# Side-chain swaps in a nanobody designed against an Actinomycetes glutaredoxin family protein

The target was a glutaredoxin family protein from Actinomycetes.

Target sequence (possibly one domain of the protein): MGNVSATQKTPVVTLMTRAGCPSCATAQTALEAILADYGLTLQVHDVDQLAGDGDPQPRAEYGDRVPVILLDGAEHGYWEVDEDRLRADLHARR

Starting nanobody, numbered sequentially along the chain: QVQLVESGGGLVQAGGSLRLSCAASGFTFSTYDPHWYRQAPGKEREWVAAIKSSNGSTHYADSVKGRFTISRDNAKNTVYLQMNSLKPEDTAVYYCNVVRYGILSPAEDYWGQGTQVTVSS

A model of the two together, with the target as the first chain:
Amino acid sequence: MGNVSATQKTPVVTLMTRAGCPSCATAQTALEAILADYGLTLQVHDVDQLAGDGDPQPRAEYGDRVPVILLDGAEHGYWEVDEDRLRADLHARR
Amino acid sequence: QVQLVESGGGLVQAGGSLRLSCAASGFTFSTYDPHWYRQAPGKEREWVAAIKSSNGSTHYADSVKGRFTISRDNAKNTVYLQMNSLKPEDTAVYYCNVVRYGILSPAEDYWGQGTQVTVSS
Repeated sequence: MGNVSATQKTPVVTLMTRAGCPSCATAQTALEAILADYGLTLQVHDVDQLAGDGDPQPRAEYGDRVPVILLDGAEHGYWEVDEDRLRADLHARR
Repeated sequence: QVQLVESGGGLVQAGGSLRLSCAASGFTFSTYDPHWYRQAPGKEREWVAAIKSSNGSTHYADSVKGRFTISRDNAKNTVYLQMNSLKPEDTAVYYCNVVRYGILSPAEDYWGQGTQVTVSS
């Protein structure tokens, strides 16, 4: 068990979102479809709910420019899903 | 070798207008998404506006929607921020930023040095 793929953990894709955001809903649908091909579940975080739960930092960072997509905690893109690039990155992590 | 240079800042009365420019050199400007940020003294940096290079769409912070317009001219390697109906709350140093996301890499980004906008009441 020494190859890079064997030591990597399951990638985590996160969508930062807020209510009343049609582009967020579009991005969520696209991400769920892509992630289904990899057996992955999209993590969805509402920035206003997080702030109300005592974690305001995501709202400060992302709230005015949602939807924001993270891969393993690093910003991967925003607004529209770049499907080809996301699939390439997920494939490389398998 | 890589430069982003903002210009067009200054002092303006509330209700007035300014147009900021950010001239780029030393890289392939057209493949990056330009952003404007601003920072008032003692406050955190605030995102203002951006253009998505893949489809040309524009997006704005709620605080500036309807008043500011971001645009770009790839022939001049320049991004603009047209700022109308200015308020004292818009007083800040405005920064140009460009970003591009690569496969398996952290985002590539560059920042300008900033230009001061002061809106008097």

All structures and binding outcomes described here were computed, not measured.

## 1. Candidate with His59Asn and Tyr101Glu

His59Asn (CDR2) with Tyr101Glu (CDR3) was predicted to be deleterious relative to the starting nanobody, the initial reference. His59 had rested against target Trp79, while Tyr101 had covered the target's Glu75–Tyr78 strand and Arg85, hydrogen-bonding to Glu75. The candidate could not be placed reliably, perhaps because both rings were lost and a carboxylate was introduced near target Glu75.

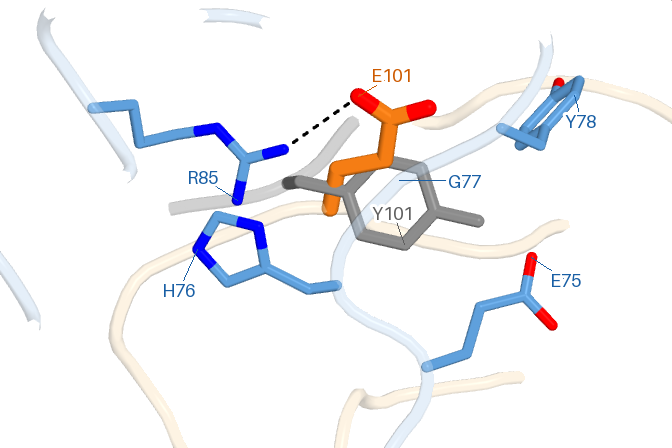
Tyr101Glu beside target Glu75–Tyr78 and Arg85, with the old side chain gray, the new one orange and target residues blue. These views use one predicted model apiece and draw its polar contacts as dashes; some don't hold up in repeat predictions, and the text doesn't count them.

## 2. Candidate with Tyr101Ala and Ile103Val

The predicted effect of the CDR3 swaps Tyr101Ala and Ile103Val was negative. Both shortened side chains that had lain against target Arg85, and alanine had little to offer the neighbouring strand. Reduced packing might explain why no dependable binding mode emerged.

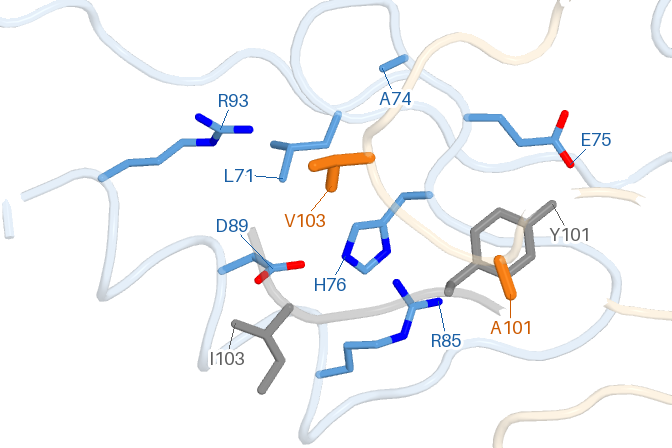
Tyr101Ala and Ile103Val with target residues including Glu75, His76, Arg85 and Asp89.

## 3. Candidate with Asp33Val and His35Ile

In CDR1, Asp33Val and His35Ile were together predicted to be deleterious. Each original residue had both packed against and hydrogen-bonded to target Tyr78. Valine and isoleucine side chains cannot form such bonds, and the modelled complex became uncertain.

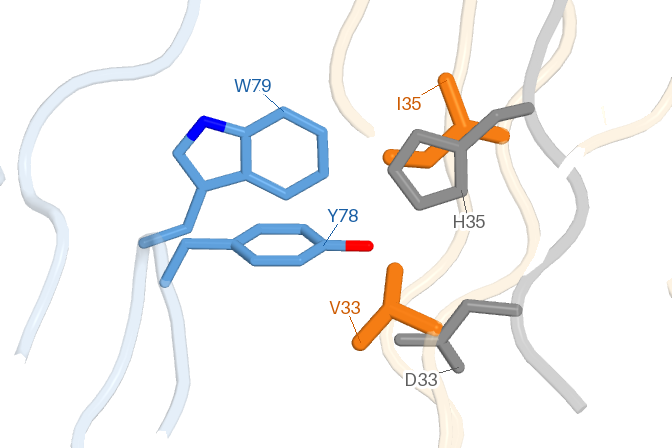
Asp33Val and His35Ile near target Tyr78 and Trp79.

## 4. Candidate with Ala50Ile and Leu104Met

Combining Ala50Ile (CDR2) with Leu104Met (CDR3) had a negative predicted effect. Ala50 had sat against target Trp79, and Leu104 against target Asp89 and Ala92, with its backbone hydrogen-bonded to Asp89. Isoleucine may have crowded the tryptophan, but without a trustworthy model neither swap could be singled out.

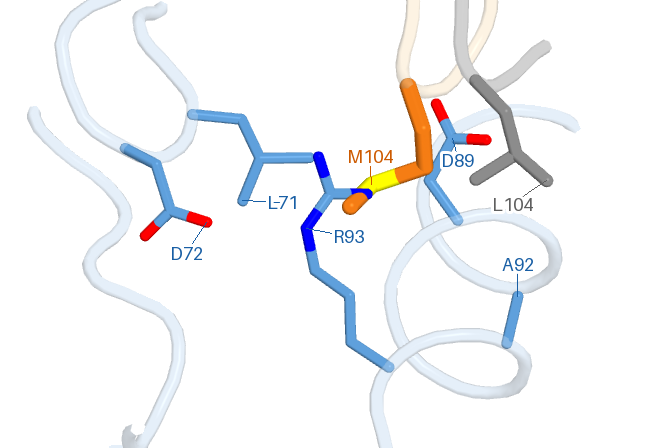
Leu104Met, superposed on the reference pose, near target residues including Asp89, Ala92 and Arg93.

## 5. Candidate with Val99Ile, Tyr101Phe and Ile103Glu

The CDR3 swaps Val99Ile, Tyr101Phe and Ile103Glu were predicted to be deleterious as a set. They enlarged a residue that had only grazed target Tyr78, removed the hydroxyl that had bonded to target Glu75, and placed a charge by target Arg85. The candidate's position was unresolved, as was the contribution of each swap.

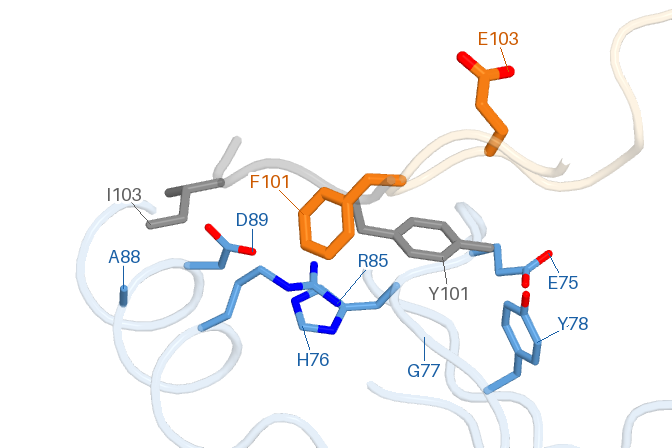
Tyr101Phe and Ile103Glu with target Glu75–Tyr78, Arg85, Ala88 and Asp89.

## 6. Candidate with Asp33Trp and Ser57Tyr

For Asp33Trp (CDR1) with Ser57Tyr (CDR2), the predicted effect was negative. Large aromatic groups replaced the aspartate bonded to target Tyr78 and a serine at the fringe of target Trp79. No reliable arrangement was found, possibly owing to crowding or the loss of aspartate's polar contact.

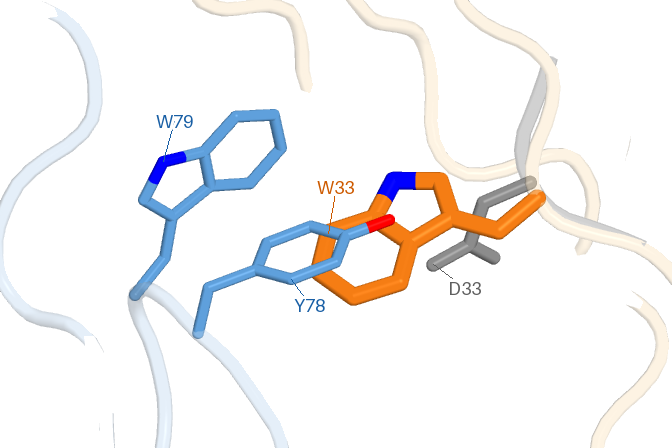
Asp33Trp, overlaid on the reference pose, beside target Tyr78 and Trp79.

## 7. Candidate with Tyr101Phe and Leu104Gly

Tyr101Phe and Leu104Gly, both in CDR3, were predicted to be strongly beneficial. Phe101 gave up the hydrogen bond to target Glu75 but still covered the strand and Arg85. Gly104 shed leucine's packing on target Asp89 and Ala92 while keeping the backbone bond to Asp89.

Lost contacts do not readily explain a gain, although glycine's flexibility may have let the loop settle more comfortably. Tyr101Phe had also appeared in candidate 5, so its value evidently depended on context. This candidate became the reference, carrying both swaps forward.

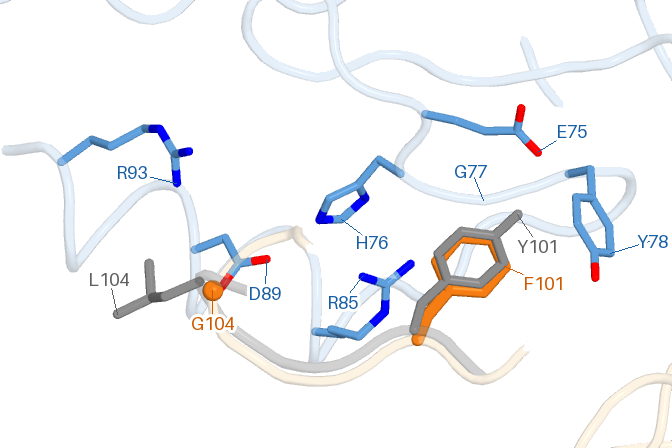
Tyr101Phe and Leu104Gly with target Glu75–Tyr78, Arg85, Asp89 and Arg93.

## 8. Candidate with Phe101Leu and Gly104Arg

A strongly negative effect was predicted for Phe101Leu with Gly104Arg. Leucine removed the flat ring from the target strand, and arginine added a long, charged side chain where only the backbone had engaged target Asp89. Despite the opposite charges of arginine and aspartate, no credible complex resulted.

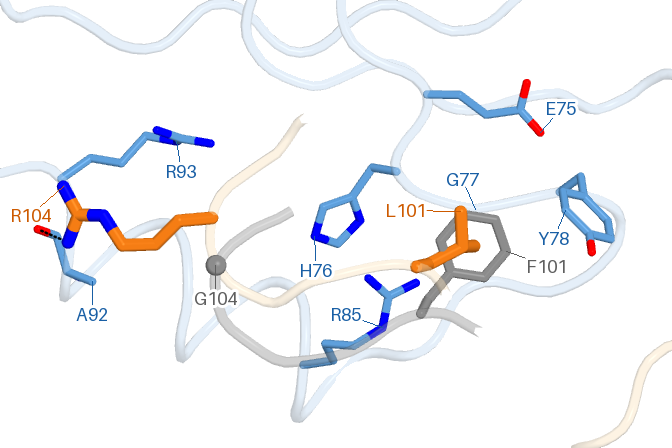
Phe101Leu and Gly104Arg near target Glu75–Tyr78, Arg85, Ala92 and Arg93.

## 9. Candidate with Ala50Ser and Ile103Val

Ala50Ser and Ile103Val were jointly predicted to be highly deleterious. Serine added a hydroxyl where Ala50 had met target Trp79, and valine shortened a side chain that in this reference reached target Arg85 and Ala88. Either might have disturbed nonpolar packing, but the model was too uncertain to show which.

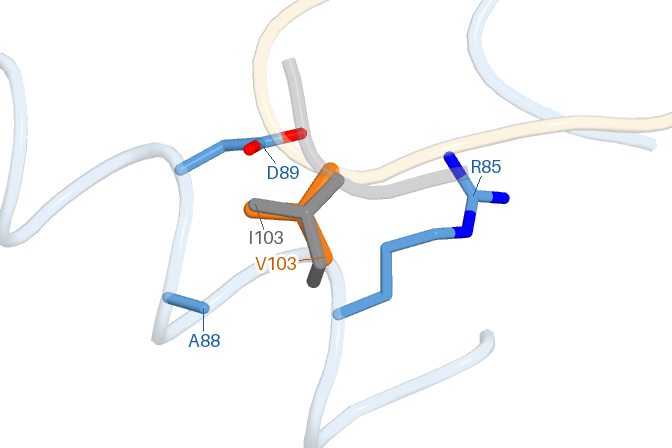
Ile103Val beside target Arg85, Ala88 and Asp89.

## 10. Candidate with Asn55Tyr and Phe101Val

The predicted effect of Asn55Tyr (CDR2) with Phe101Val was strongly negative. Asn55 had hydrogen-bonded to Glu80 in a target loop, which the much longer tyrosine was unlikely to do in the same geometry. Valine probably also covered less of the target strand than phenylalanine. The nanobody's placement became unreliable.

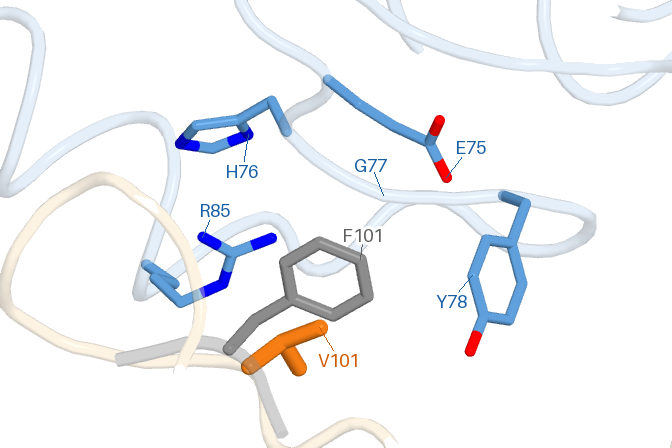
Phe101Val, superposed on the reference pose, with target Glu75–Tyr78 and Arg85.

## 11. Candidate with Asn55Leu and Ser57Asn

The CDR2 pair Asn55Leu and Ser57Asn was predicted to be highly deleterious. Leu55 lost the bond to target Glu80 and made no persistent contact, while Asn57 bonded to Glu80, which serine had only brushed. Binder Lys52 gained a salt bridge to Glu80 and a hydrogen bond to the target Tyr78 backbone, and binder His59 bonded to the target Asp64 backbone. These additions did not account for the outcome, which may have reflected the loss of Asn55.

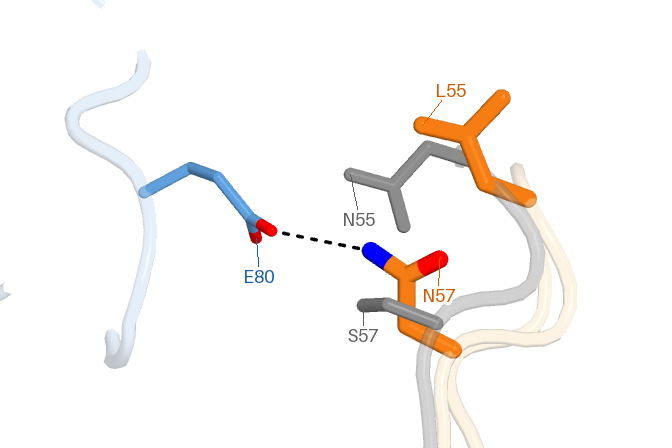
Asn55Leu and Ser57Asn near target Glu80.

## 12. Candidate with His59Ile and Gly102Gln

His59Ile with Gly102Gln (CDR3) had a large negative predicted effect. A branched side chain replaced the ring against target Trp79, and glutamine replaced a glycine at the margin of target Arg85 and Asp89. Poorer packing or altered loop geometry could have contributed, but no well-defined complex was available to distinguish them.

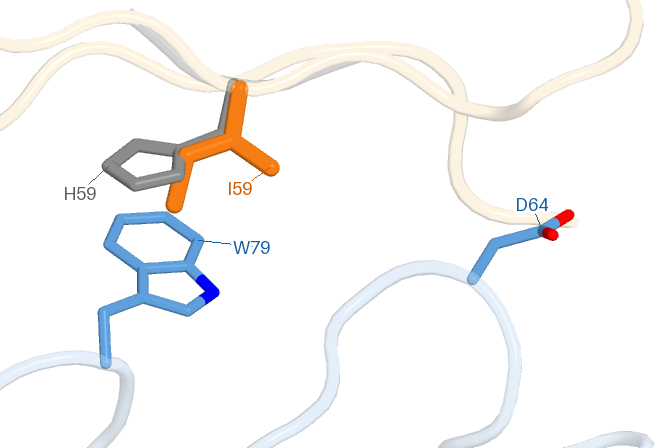
His59Ile, overlaid on the reference pose, near target Asp64 and Trp79.

## 13. Candidate with Ser57Gly, Phe101Leu and Gly104Met

Ser57Gly, Phe101Leu and Gly104Met were predicted to be deleterious in combination. Gly57 lost serine's marginal contact with target Glu80. Leu101 still lay on target His76, Gly77 and Tyr78 but no longer reached Glu75 or Arg85. Met104 touched target Ala92 but lacked the backbone bond to Asp89. Hydrophobic character alone thus seemed insufficient to reproduce the reference's CDR3 fit.

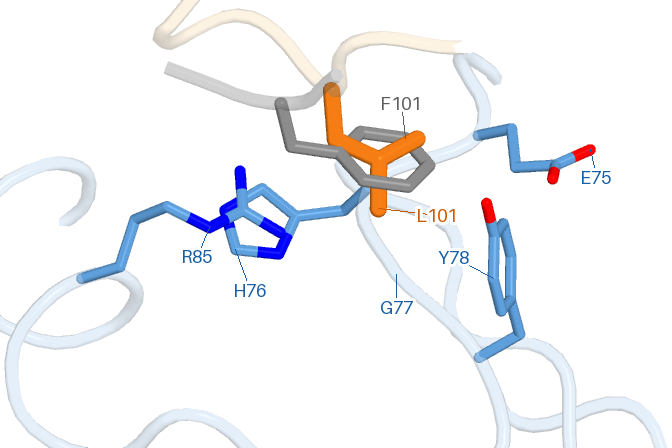
Phe101Leu against target Glu75–Tyr78 and Arg85.

## 14. Candidate with Phe101Lys and Ser105Asp

For the CDR3 swaps Phe101Lys and Ser105Asp, the predicted effect was strongly negative. Ser105 had made no lasting contact, so suspicion fell mainly on lysine, which replaced the broadly packed ring and brought positive charge near target Arg85. The binding mode was too uncertain to confirm this.

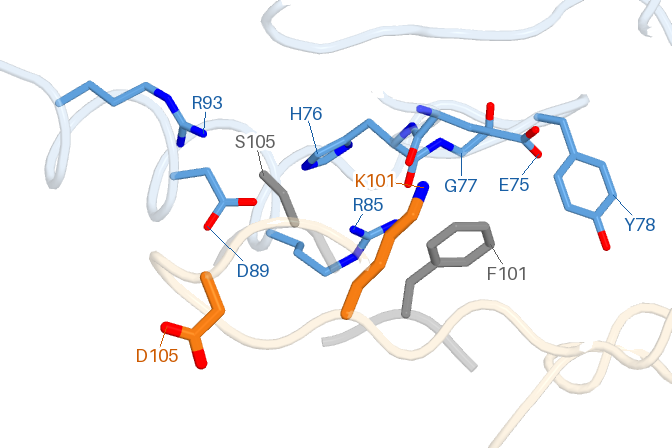
Phe101Lys and Ser105Asp with target Glu75–Tyr78, Arg85, Asp89 and Arg93.

## 15. Candidate with Ile103Glu and Ser105Glu

Ile103Glu with Ser105Glu was predicted to be neutral. Glu103 still packed against target Arg85, without a salt bridge, but lost Ala88. Glu105, like serine, stayed clear of the target. Position 103 apparently tolerated a charged residue long enough to lie along the arginine. Neither swap was retained.

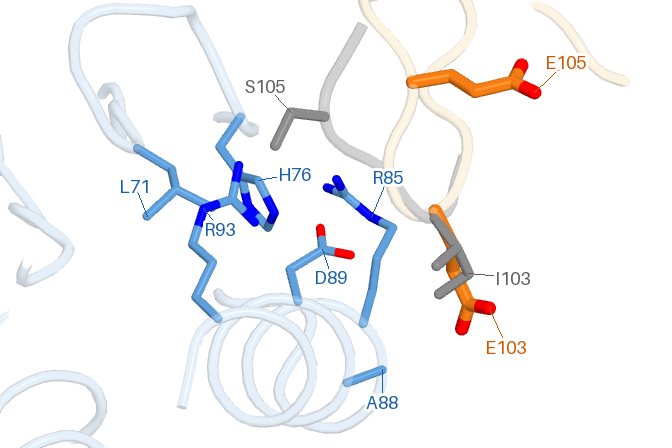
Ile103Glu and Ser105Glu near target residues including Arg85, Ala88, Asp89 and Arg93.

## 16. Candidate with Asp33Phe and His59Leu

Asp33Phe and His59Leu together were predicted to be strongly deleterious. Phenylalanine could not reproduce aspartate's hydrogen bond to target Tyr78, and leucine removed the ring beside target Trp79. The complex was poorly determined, suggesting that added hydrophobicity was not enough to satisfy these aromatic target residues.

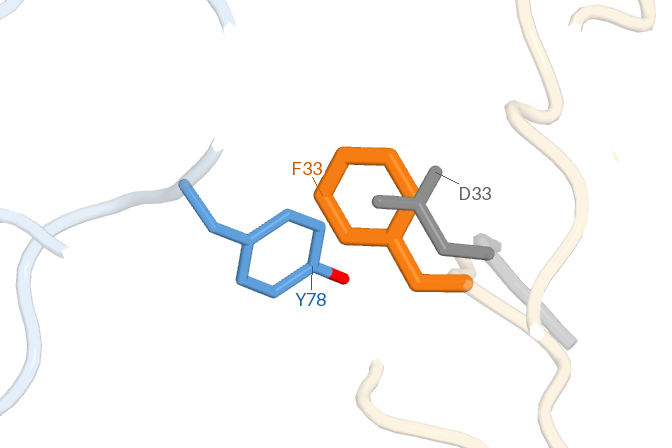
Asp33Phe, superposed on the reference pose, beside target Tyr78.

## 17. Candidate with Ser57Pro and Ser105Ala

A large negative effect was predicted for Ser57Pro with Ser105Ala. Pro57 packed against target Trp79 instead of skimming Glu80, and position 105 remained out of steady contact. Meanwhile, binder Asn55 lost its bond to target Glu80. Proline's constrained backbone may have shifted CDR2, at a cost that the new packing did not repay.

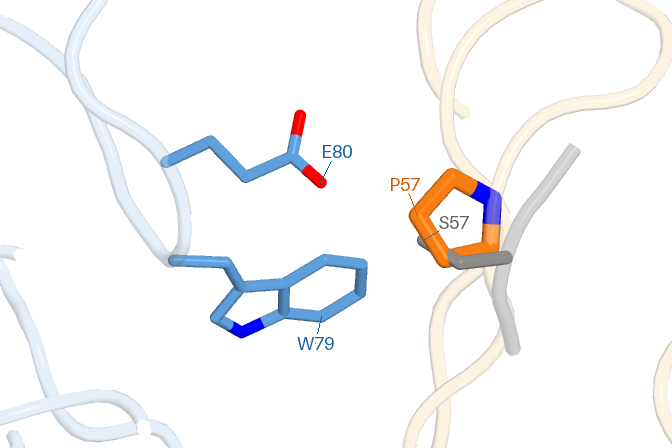
Ser57Pro near target Trp79 and Glu80.

## 18. Candidate with His35Val and Ser57Asn

The predicted effect of His35Val with Ser57Asn was positive. Val35 lost histidine's packing and hydrogen bond with target Tyr78, but Asn57 packed against target Trp79 and bonded to Glu80. Binder Lys52 again gained a salt bridge to Glu80 and a bond to the target Tyr78 backbone.

Candidate 11 had shown similar gains with the opposite outcome, but had lacked Asn55. Asn57 may therefore have complemented Asn55 without being able to replace it. Both swaps were carried into the new reference.

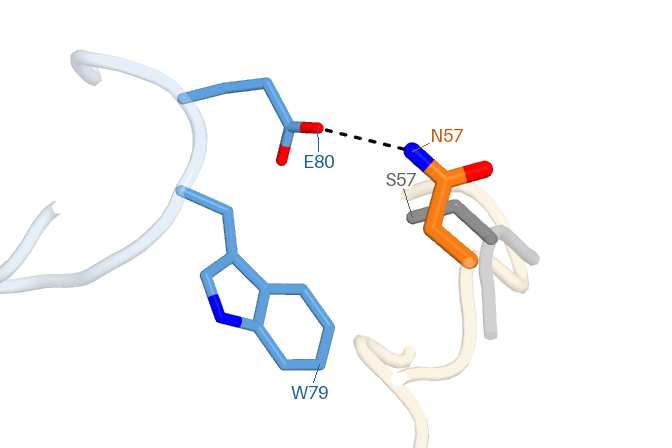
Ser57Asn beside target Trp79 and Glu80.

## 19. Candidate with Val35His, Gly102Leu and Asp109Lys

The reversion Val35His, with the CDR3 swaps Gly102Leu and Asp109Lys, was predicted to be beneficial. His35 recovered its packing and hydrogen bond with target Tyr78. Leu102, like glycine, only grazed target Arg85 and Asp89. Lys109 came into slight contact with target Glu75, whose charge it complemented, whereas aspartate had made no steady contact.

Binder Asn57 lost its bond to target Glu80, and Lys52 lost both recently gained polar contacts. Restoring His35 plausibly helped offset this, although no swap was tested alone. All three were kept.

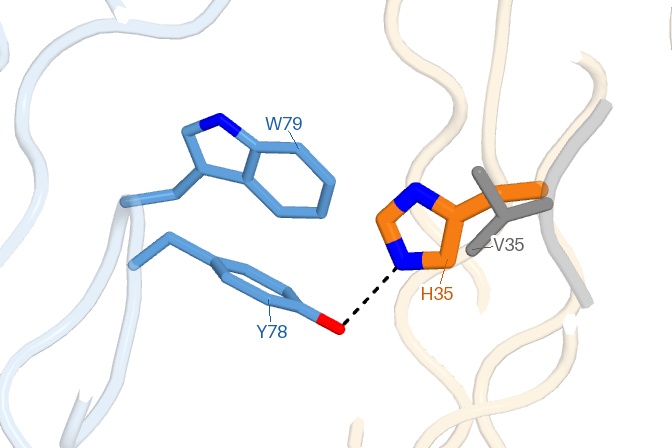
Val35His near target Tyr78 and Trp79.

## The final design and what the predictions favored

Candidate 19 was the best overall, with a confidently modelled interface and a large predicted improvement over the start. It carried Ser57Asn, Tyr101Phe, Gly102Leu, Leu104Gly and Asp109Lys.

Final sequence: QVQLVESGGGLVQAGGSLRLSCAASGFTFSTYDPHWYRQAPGKEREWVAAIKSSNGNTHYADSVKGRFTISRDNAKNTVYLQMNSLKPEDTAVYYCNVVRFLIGSPAEKYWGQGTQVTVSS

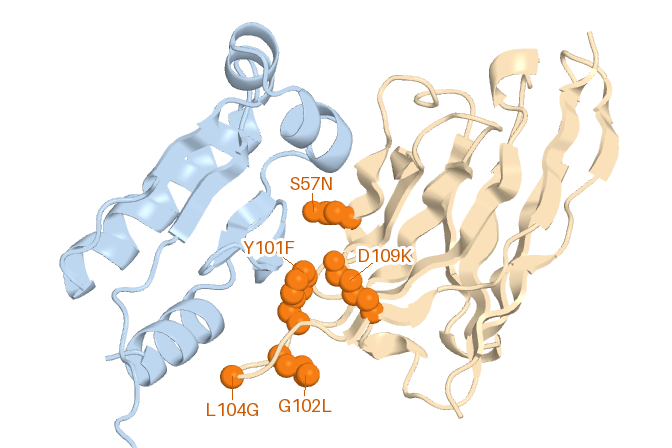
The final complex, with the target pale blue, the binder pale orange and side chains that differ from the start as orange spheres.

Because swaps were always combined, preferences at individual positions remained inferences. In CDR3, the predictions favored an aromatic ring at 101, spanning the target's Glu75–Tyr78 strand and helical Arg85. Phenylalanine there, paired with glycine at 104, gave the largest predicted gain while preserving the backbone bond to target Asp89. Position 103 accepted isoleucine or, in one context, glutamate against Arg85.

Around target Tyr78, the predictions favored the hydrogen-bonding binder residues Asp33 and His35, although His35 was not indispensable. Target Trp79 was enclosed by binder Trp47, the small Ala50, Lys52 and the His59 ring, while target Glu80 was best served with Asn55 in place, supported by asparagine at 57. Framework Trp47 and Ala61 packed against target Asp64. Binder Glu46 and Asp62 lay near that like charge, but replacements were never tested.

The predictions disfavored candidates with nonaromatic residues at 101, hydrophobic residues at 33, valine at 103, proline at 57, long side chains in place of Gly104, or replacements for Ala50, Asn55 or His59. Overall, they favored flat packing on the target strand and compact polar groups around Tyr78 and Glu80 over added bulk.